# Fitting a minibinder to a Bacillaceae tail terminator

How does a small helical protein hold on to a surface that mixes greasy strands with loops full of charges and backbone groups? It has to cover the nonpolar side chains without leaving polar ones cut off from water and partners. That is the problem this site on a Bacillaceae tail terminator poses.

Target: MIQNKPLKDIHREIRAKVREVLEQAPELAEIKRIVYGDKVRVGTLHTPAIWIVPEPYAPNLVGGKTADHDIRFNFVVLVKANDPEQALEKAHDLALTVYDVLVKDRTLGGTVSDVRATQIDPAYEMGNNTQVCWSAVQFDFRVKRRE

Starting binder, 69 residues: MKSLEELMEEALDARDIRAFARYALEYLAEFGAKDRENGRRIFASYGGRARFDPSARVAIQLLLERLDQ

The two are predicted to dock like this:
């Protein structure tokens, strides 16, 4: 399916649908916040939280005025806790759950032509005492667009 | 006798997020409180080195926030 609308509207539709899918997933009910971007201060962030981080990609011209857009987002799960082992495990489990939720519908409700994970991180700890642990899954959302 | 900066750069090139975070936290403990502007410049400069590594960019963002606290 070739889309013929402003690229900003395609991105907006994907952002909105992804947020909706994550918000409605019962498996992710313990997520307190879903935020677009990575600029929300972690110190005041209620966790577990998901950052939906846009990532760079390059449109691929495939003939004349048509391009494949592999629109890329990194879904970062953040957990703050005093027990780093428990926070690491929770961040990792929730990121893997985000993976499972997003792969259920390869069309993202008809907004894209494909949904594909491109990276799954293990869990990472940042610091020792007032710690943020995180894990992430990166996805491409393919759209074919008339340029 | 590698500096912490060299160790951080090598960890980013190897995509070793745990090593990068370890060296970066050691850098903050030793130098970051004494020269926040330079520490911020250094961590921001790593954005280009980590351009194709989304996991490294998360770590860099968290370190930048830690400097601002």
């Amino acid at each position: 399916m070739i889309q013929n609308k402003p690229l900003k509207d395609i991105h907006r539709e994907i952002r909105a649908k992804v947020r909706e899918v994550l918000e409605q997933a019962p498996e992710l009910a313990e997520i307190k916040r879903i935020v677009y971007g990575d600029k929300v201060r972690v110190g005041t962030l209620h966790t577990p939280a998901i950052w939906i981080v846009p990532e760079p990609y390059a449109p691929n011209l495939v003939g004349g005025k048509t391009a494949d857009h592999d629109i890329r987002f990194n879904f970062v799960v953040l957990v703050k806790a005093n027990d780093p082992e428990q926070a690491l495990e929770k961040a990792h489990d929730l990121a893997l759950t985000v993976y499972d939720v997003l792969v259920k519908d390869r069309t993202l409700g008809g907004t894209v032509s494909d949904v594909r994970a491109t990276q799954i991180d293990p869990a990472y700890e940042m610091g020792n005492n007032t710690q943020v642990c995180w894990s992430a899954v990166q996805f491409d959302f393919r759209v074919k667009r008339r340029e | 006798m590698k500096s912490l900066e060299e160790l951080m750069e090598e960890a980013l090139d190897a995509r070793d997020i745990r090593a990068f975070a370890r060296y970066a936290l050691e850098y903050l403990a030793e130098f970051g409180a004494k020269d926040r502007e330079n520490g911020r410049r250094i961590f921001a400069s790593y954005g280009g080195r980590a351009r194709f590594d989304p996991s490294a960019r998360v770590a860099i963002q968290l370190l930048l926030e830690r400097l601002d606290q």

Every structure and binding outcome here comes from a computational model, and none is measured in an assay.

The binder faces the target with helices 2 and 4. Each candidate makes replacements in the parent, the best design so far, and is compared with it.

## 1. A21I

As a result of A21I, predicted affinity increases greatly. The alanine in binder helix 2 touches only target M126, while isoleucine also reaches Y124. The larger side chain probably buries more of this loop's nonpolar surface. This candidate becomes the parent.

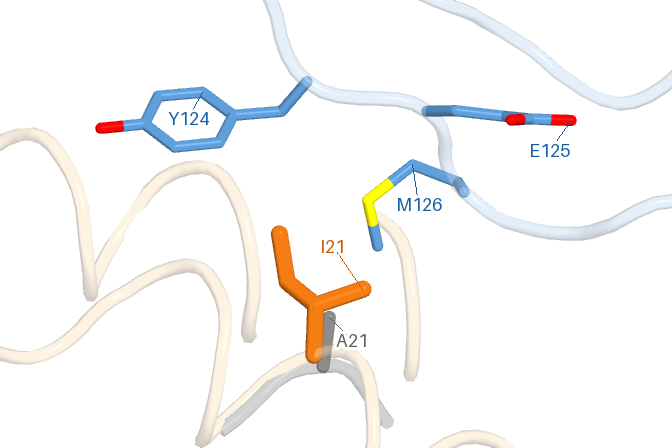
A21I beside target Y124 and M126, with the old side chain gray, the new one orange and target residues blue. Each close-up shows one of several predicted models, with close polar atoms joined by dashes; the text follows the consensus of the predictions, so the two can differ.

## 2. L25Q/L62Y

Once L25Q/L62Y is adopted, the binder is predicted to bind far more loosely. In helix 4, L62 nestles among target W51, L78, M126 and W134. Tyrosine keeps only M126 of these, meeting G127 and V132 as the pose shifts. In helix 2, Q25 loses target G127. The ring may fit the leucine's space poorly, though neither replacement is tested alone. The parent stays.

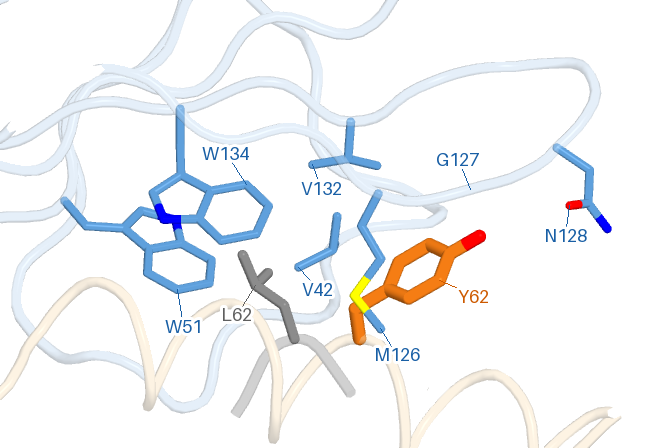
L62Y with target W51, M126, V132 and W134.

## 3. I21K/L63E/E65N

Owing to I21K/L63E/E65N, the modelled complex weakens sharply, with no reliable pose. In the parent, I21 and helix 4's L63 both touch target M126, and E65 hydrogen-bonds to the target's V42 backbone. Putting charges beside a methionine is plausibly costly, but the effects cannot be separated. The candidate is dropped.

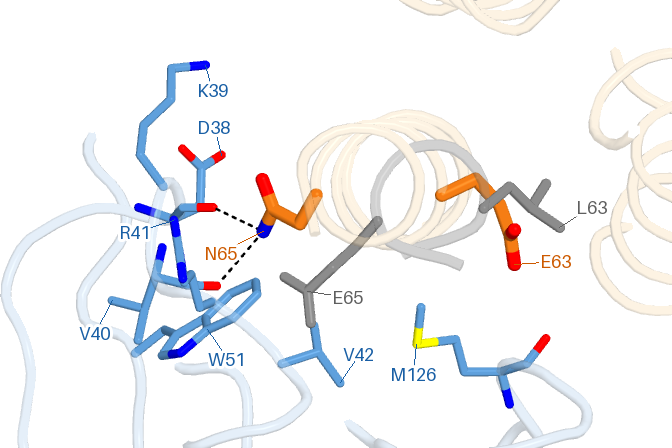
E65N and L63E with target R41, V42 and M126.

## 4. Q61N

With Q61N, predicted affinity holds. The glutamine in helix 4 rests against target D38 and W51, whereas the shorter asparagine hydrogen-bonds to D38. The trade appears even, and the parent keeps Q61.

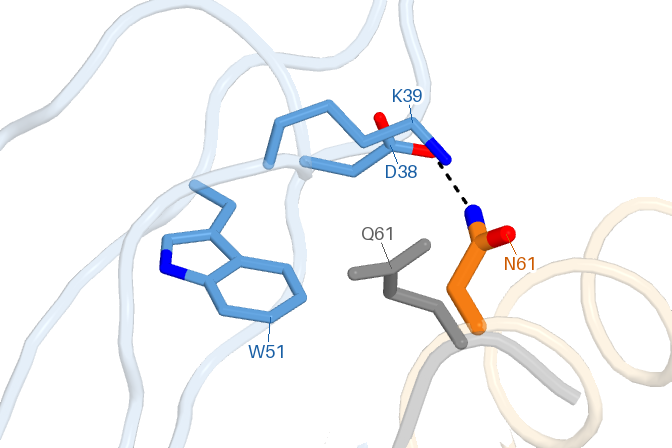
Q61N near target D38 and W51.

## 5. L25N/Q61H

Once L25N/Q61H is in place, the binder is expected to bind about as before. N25 gives up leucine's packing on target M126 and G127 for a hydrogen bond to the M126 backbone. H61 keeps target D38 and W51 and adds a bond to the D38 backbone. New hydrogen bonds need not pay off, perhaps because they replace bonds to water. Neither replacement is kept.

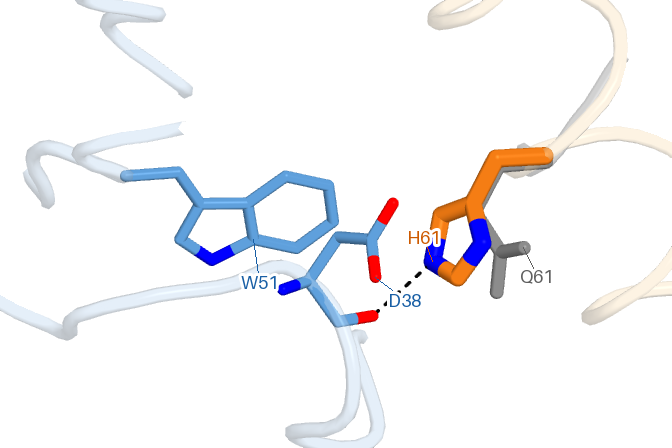
Q61H alongside target D38 and W51.

## 6. L63Y/E65D

Owing to L63Y/E65D, the predicted complex becomes much weaker, and the model cannot place the binder with confidence. Tyrosine may be too bulky where L63 meets target M126, and aspartate may fall short of the target V42 backbone that E65 reaches. Either could matter, and the parent stands.

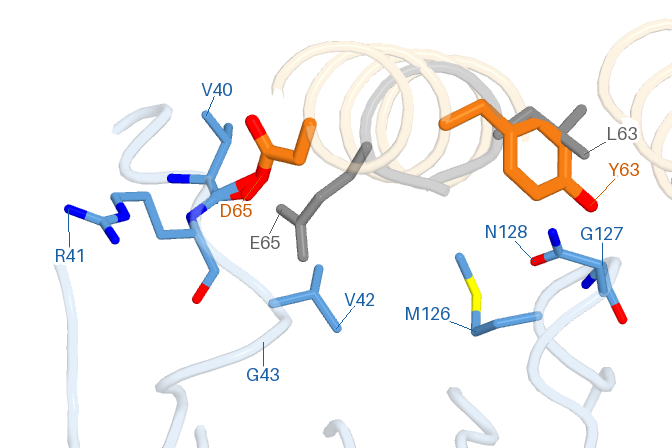
E65D and L63Y with target R41, V42 and M126.

## 7. P54I/E65H

As a result of P54I/E65H, predicted affinity increases. P54, in helix 4, only grazes the target, but isoleucine settles onto the strand residues V53, N74 and V76. H65 touches target V40, giving up the glutamate's contacts with R41 and V42. The added nonpolar packing at 54 is the likelier source of the gain. Both replacements enter the parent.

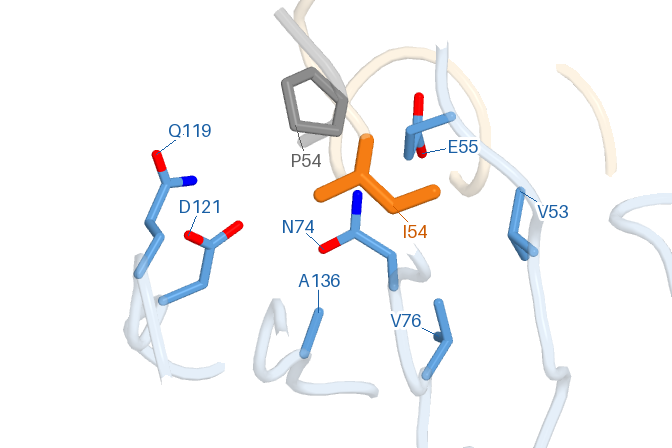
P54I over target V53, N74 and V76.

## 8. I17L/L63P

Once I17L/L63P is introduced, the binder is predicted to bind much more loosely, and no dependable pose emerges. In the parent, helix 2's I17 lies against target Y124 and L63 against M126. Leucine is a mild change, while proline removes a backbone hydrogen bond within helix 4, making it the stronger suspect. The pair is discarded.

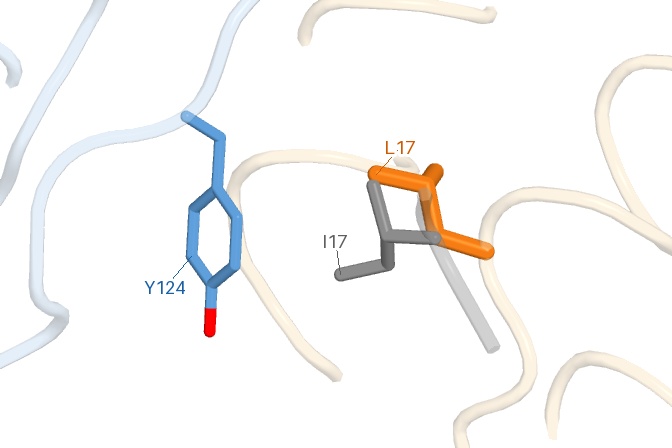
I17L next to target Y124.

## 9. H65E

With H65E, the modelled complex stays about as strong. The restored glutamate leaves target V40, lies against R41 and V42, and hydrogen-bonds to the V42 and G43 backbone. Since undoing the histidine makes little difference, candidate 7's gain can be traced to P54I. The parent retains H65.

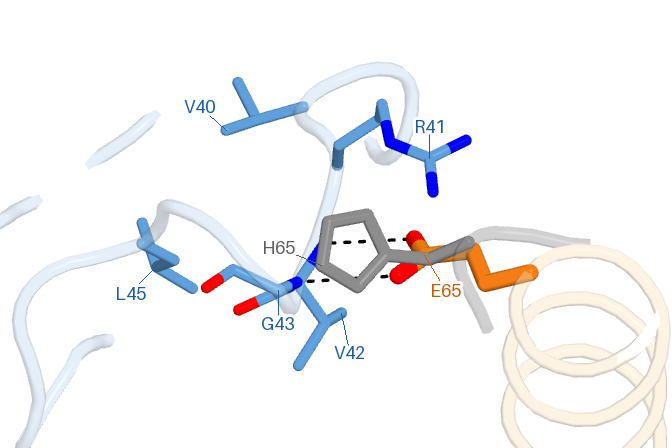
H65E with target V40, R41, V42 and G43.

## 10. Q61Y

After Q61Y, predicted affinity is essentially unchanged. Tyrosine keeps the glutamine's contacts with target K39 and W51, adds V40 and V42, and bonds to the V40 backbone. Meanwhile binder V58, L62 and H65 each lose a contact, which may cancel the benefit. Q61 remains.

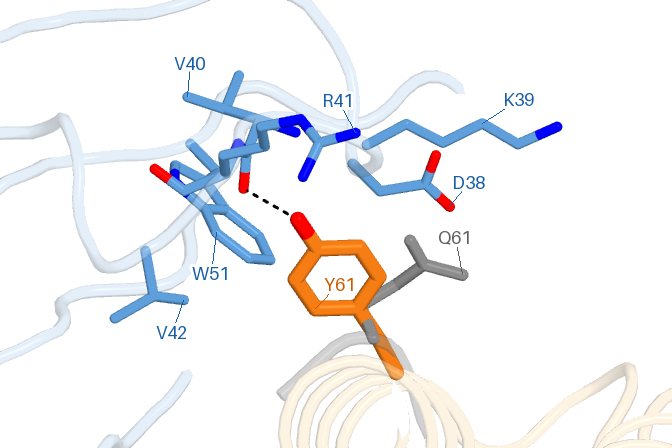
Q61Y among target K39, V40, V42 and W51.

## 11. R57M/L62I/L63A

Once R57M/L62I/L63A is adopted, the binder is expected to bind far more loosely, with no trustworthy pose. Methionine cannot form the salt bridges that R57, in helix 4, makes with target D38 and E55. Isoleucine reshapes the side chain lying on target W134, and alanine offers M126 less surface. Any of these could contribute, and the parent is unchanged.

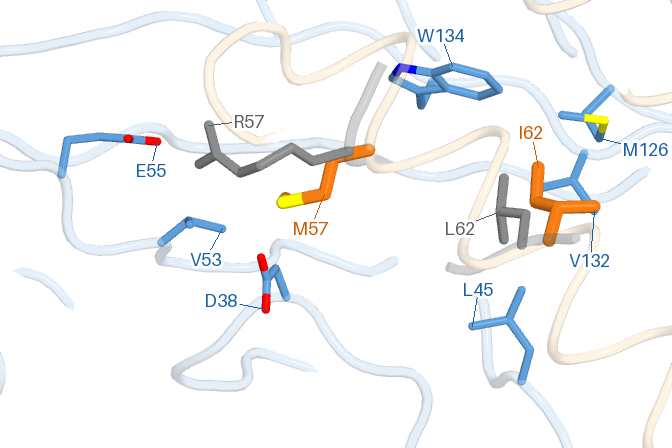
L62I and R57M laid onto the parent's pose, with target D38, E55, M126 and W134.

## 12. V58P

Owing to V58P alone, the predicted complex weakens drastically and has no convincing pose. V58 sits in helix 4 against target W51, V76 and W134. Proline probably both fits this hydrophobic patch badly and distorts the helix that presents the neighboring side chains. The valine stays.

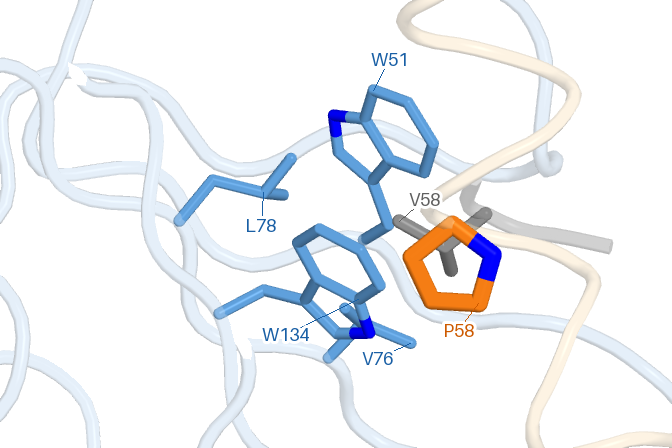
V58P laid onto the parent's pose, with target W51, V76 and W134.

## 13. R18M/I54E/L62F

As a result of R18M/I54E/L62F, predicted affinity falls steeply, and the pose is left uncertain. The parent's R18, in helix 2, hydrogen-bonds to the target's A123 backbone, which methionine's side chain cannot do. E54 would bring charge to target V53 and V76, and F62 might crowd M126 and W134. With blame unresolved, all are dropped.

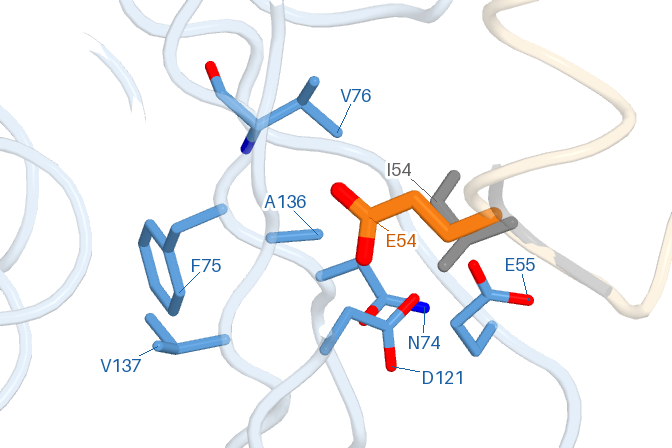
I54E laid onto the parent's pose, near target E55, N74 and V76.

## 14. V58M/Q61M/R66Q

Once V58M/Q61M/R66Q is made, the binder is predicted to hold the target much more loosely. M58 keeps the valine's partners and adds target V53, which binder I54 loses. M61 exchanges target K39 for D38, and position 66, in helix 4, only skims the target loop either way. Methionine at 58 may displace I54, but the contacts do not clearly explain so large a drop. The parent carries on.

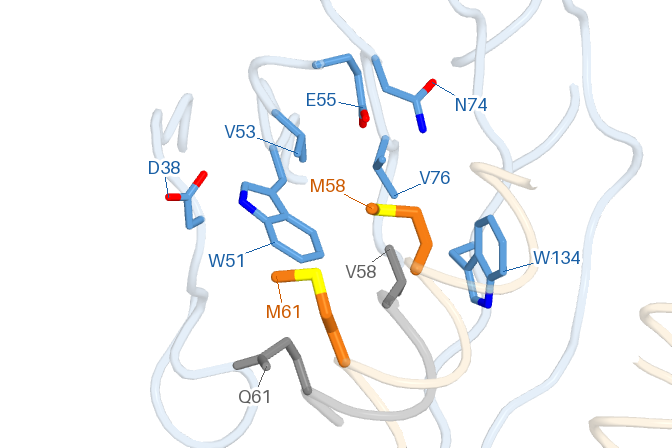
V58M and Q61M with target D38, W51, V53 and W134.

## 15. L25N/G47L/H65E

Owing to L25N/G47L/H65E, the modelled complex strengthens. N25 swaps leucine's packing for hydrogen bonds to the target's M126 backbone and N128, and E65 regains the V42 and G43 backbone. Position 47, in helix 3, has no lasting target contact before or after.

H65E is neutral alone, as is L25N paired with Q61H on an earlier parent. The gain might come from the new N128 bond, an effect of L47 on the binder's fold, or the combination. All three replacements pass into the parent.

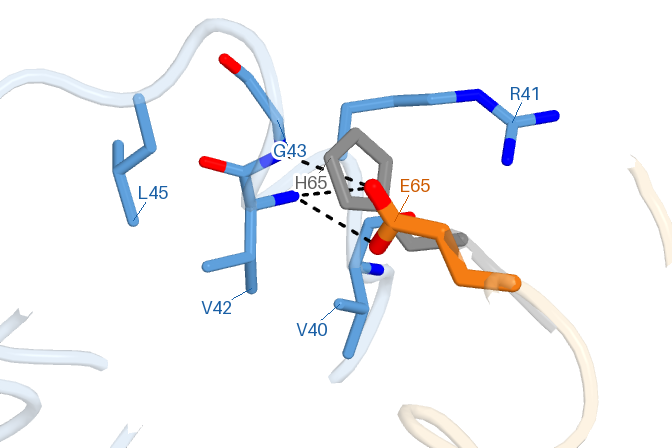
H65E beside target R41, V42 and G43.

## 16. S55T/V58L/R66E

As a result of S55T/V58L/R66E, predicted affinity decreases greatly. In helix 4, T55 keeps serine's hydrogen bond to target W134 but loses the one to D121. L58 leaves target V76 for W51 and L78, and E66 loses arginine's bond to the N128 backbone. Binder R18 also lets go of target A123 and Y124, suggesting that the disturbance spreads to helix 2. The candidate is set aside.

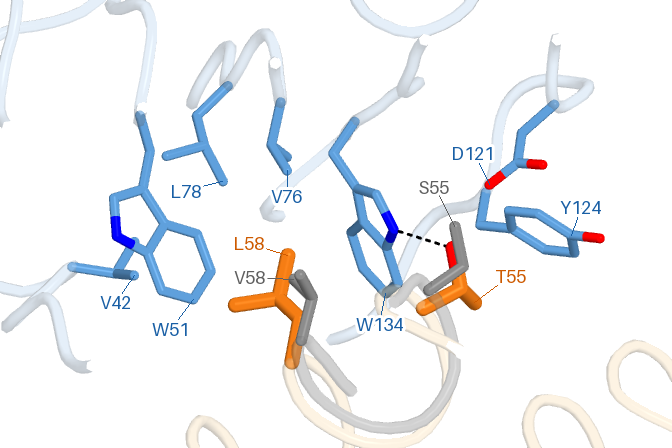
S55T and V58L with target W51, V76, D121 and W134.

## What this target wants

The best design is candidate 15, which carries A21I/L25N/G47L/P54I. It has a confidently modelled interface and is predicted to bind far better than the start.

Its sequence: MKSLEELMEEALDARDIRAFIRYANEYLAEFGAKDRENGRRIFASYLGRARFDISARVAIQLLLERLDQ

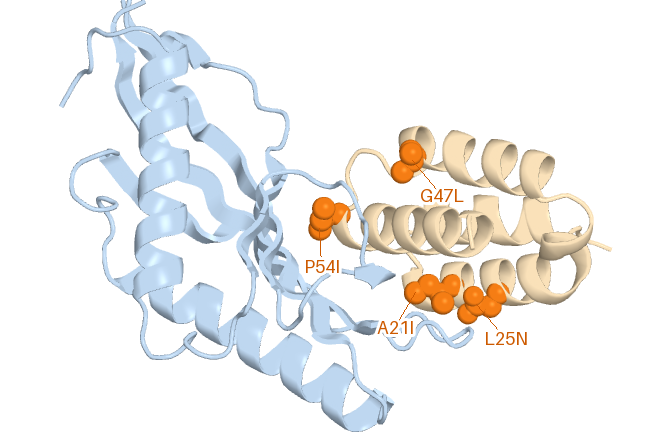
The whole complex, with the target pale blue, the binder pale orange and side chains that differ from the start as orange spheres.

The predictions favor a closely fitted aliphatic core. Isoleucines at binder positions 21 and 54 have the clearest support, the first covering target M126 and W134, the second V53 and V76. Between them, V58 and L62 lie against W134, while binder I17 and L63 cover target Y124 and M126.

Around that core, the favored design uses polar side chains. Binder S55 bonds to target D121 and W134, R57 pairs with E55, and R18, N25, E65 and R66 reach the target's backbone. Position 61 is permissive, and 65 accepts glutamate or histidine.

The predictions argue against proline at 58, and against resizing or charging the core. Every candidate that alters 58, 62 or 63 fares far worse, although only V58P is tested alone.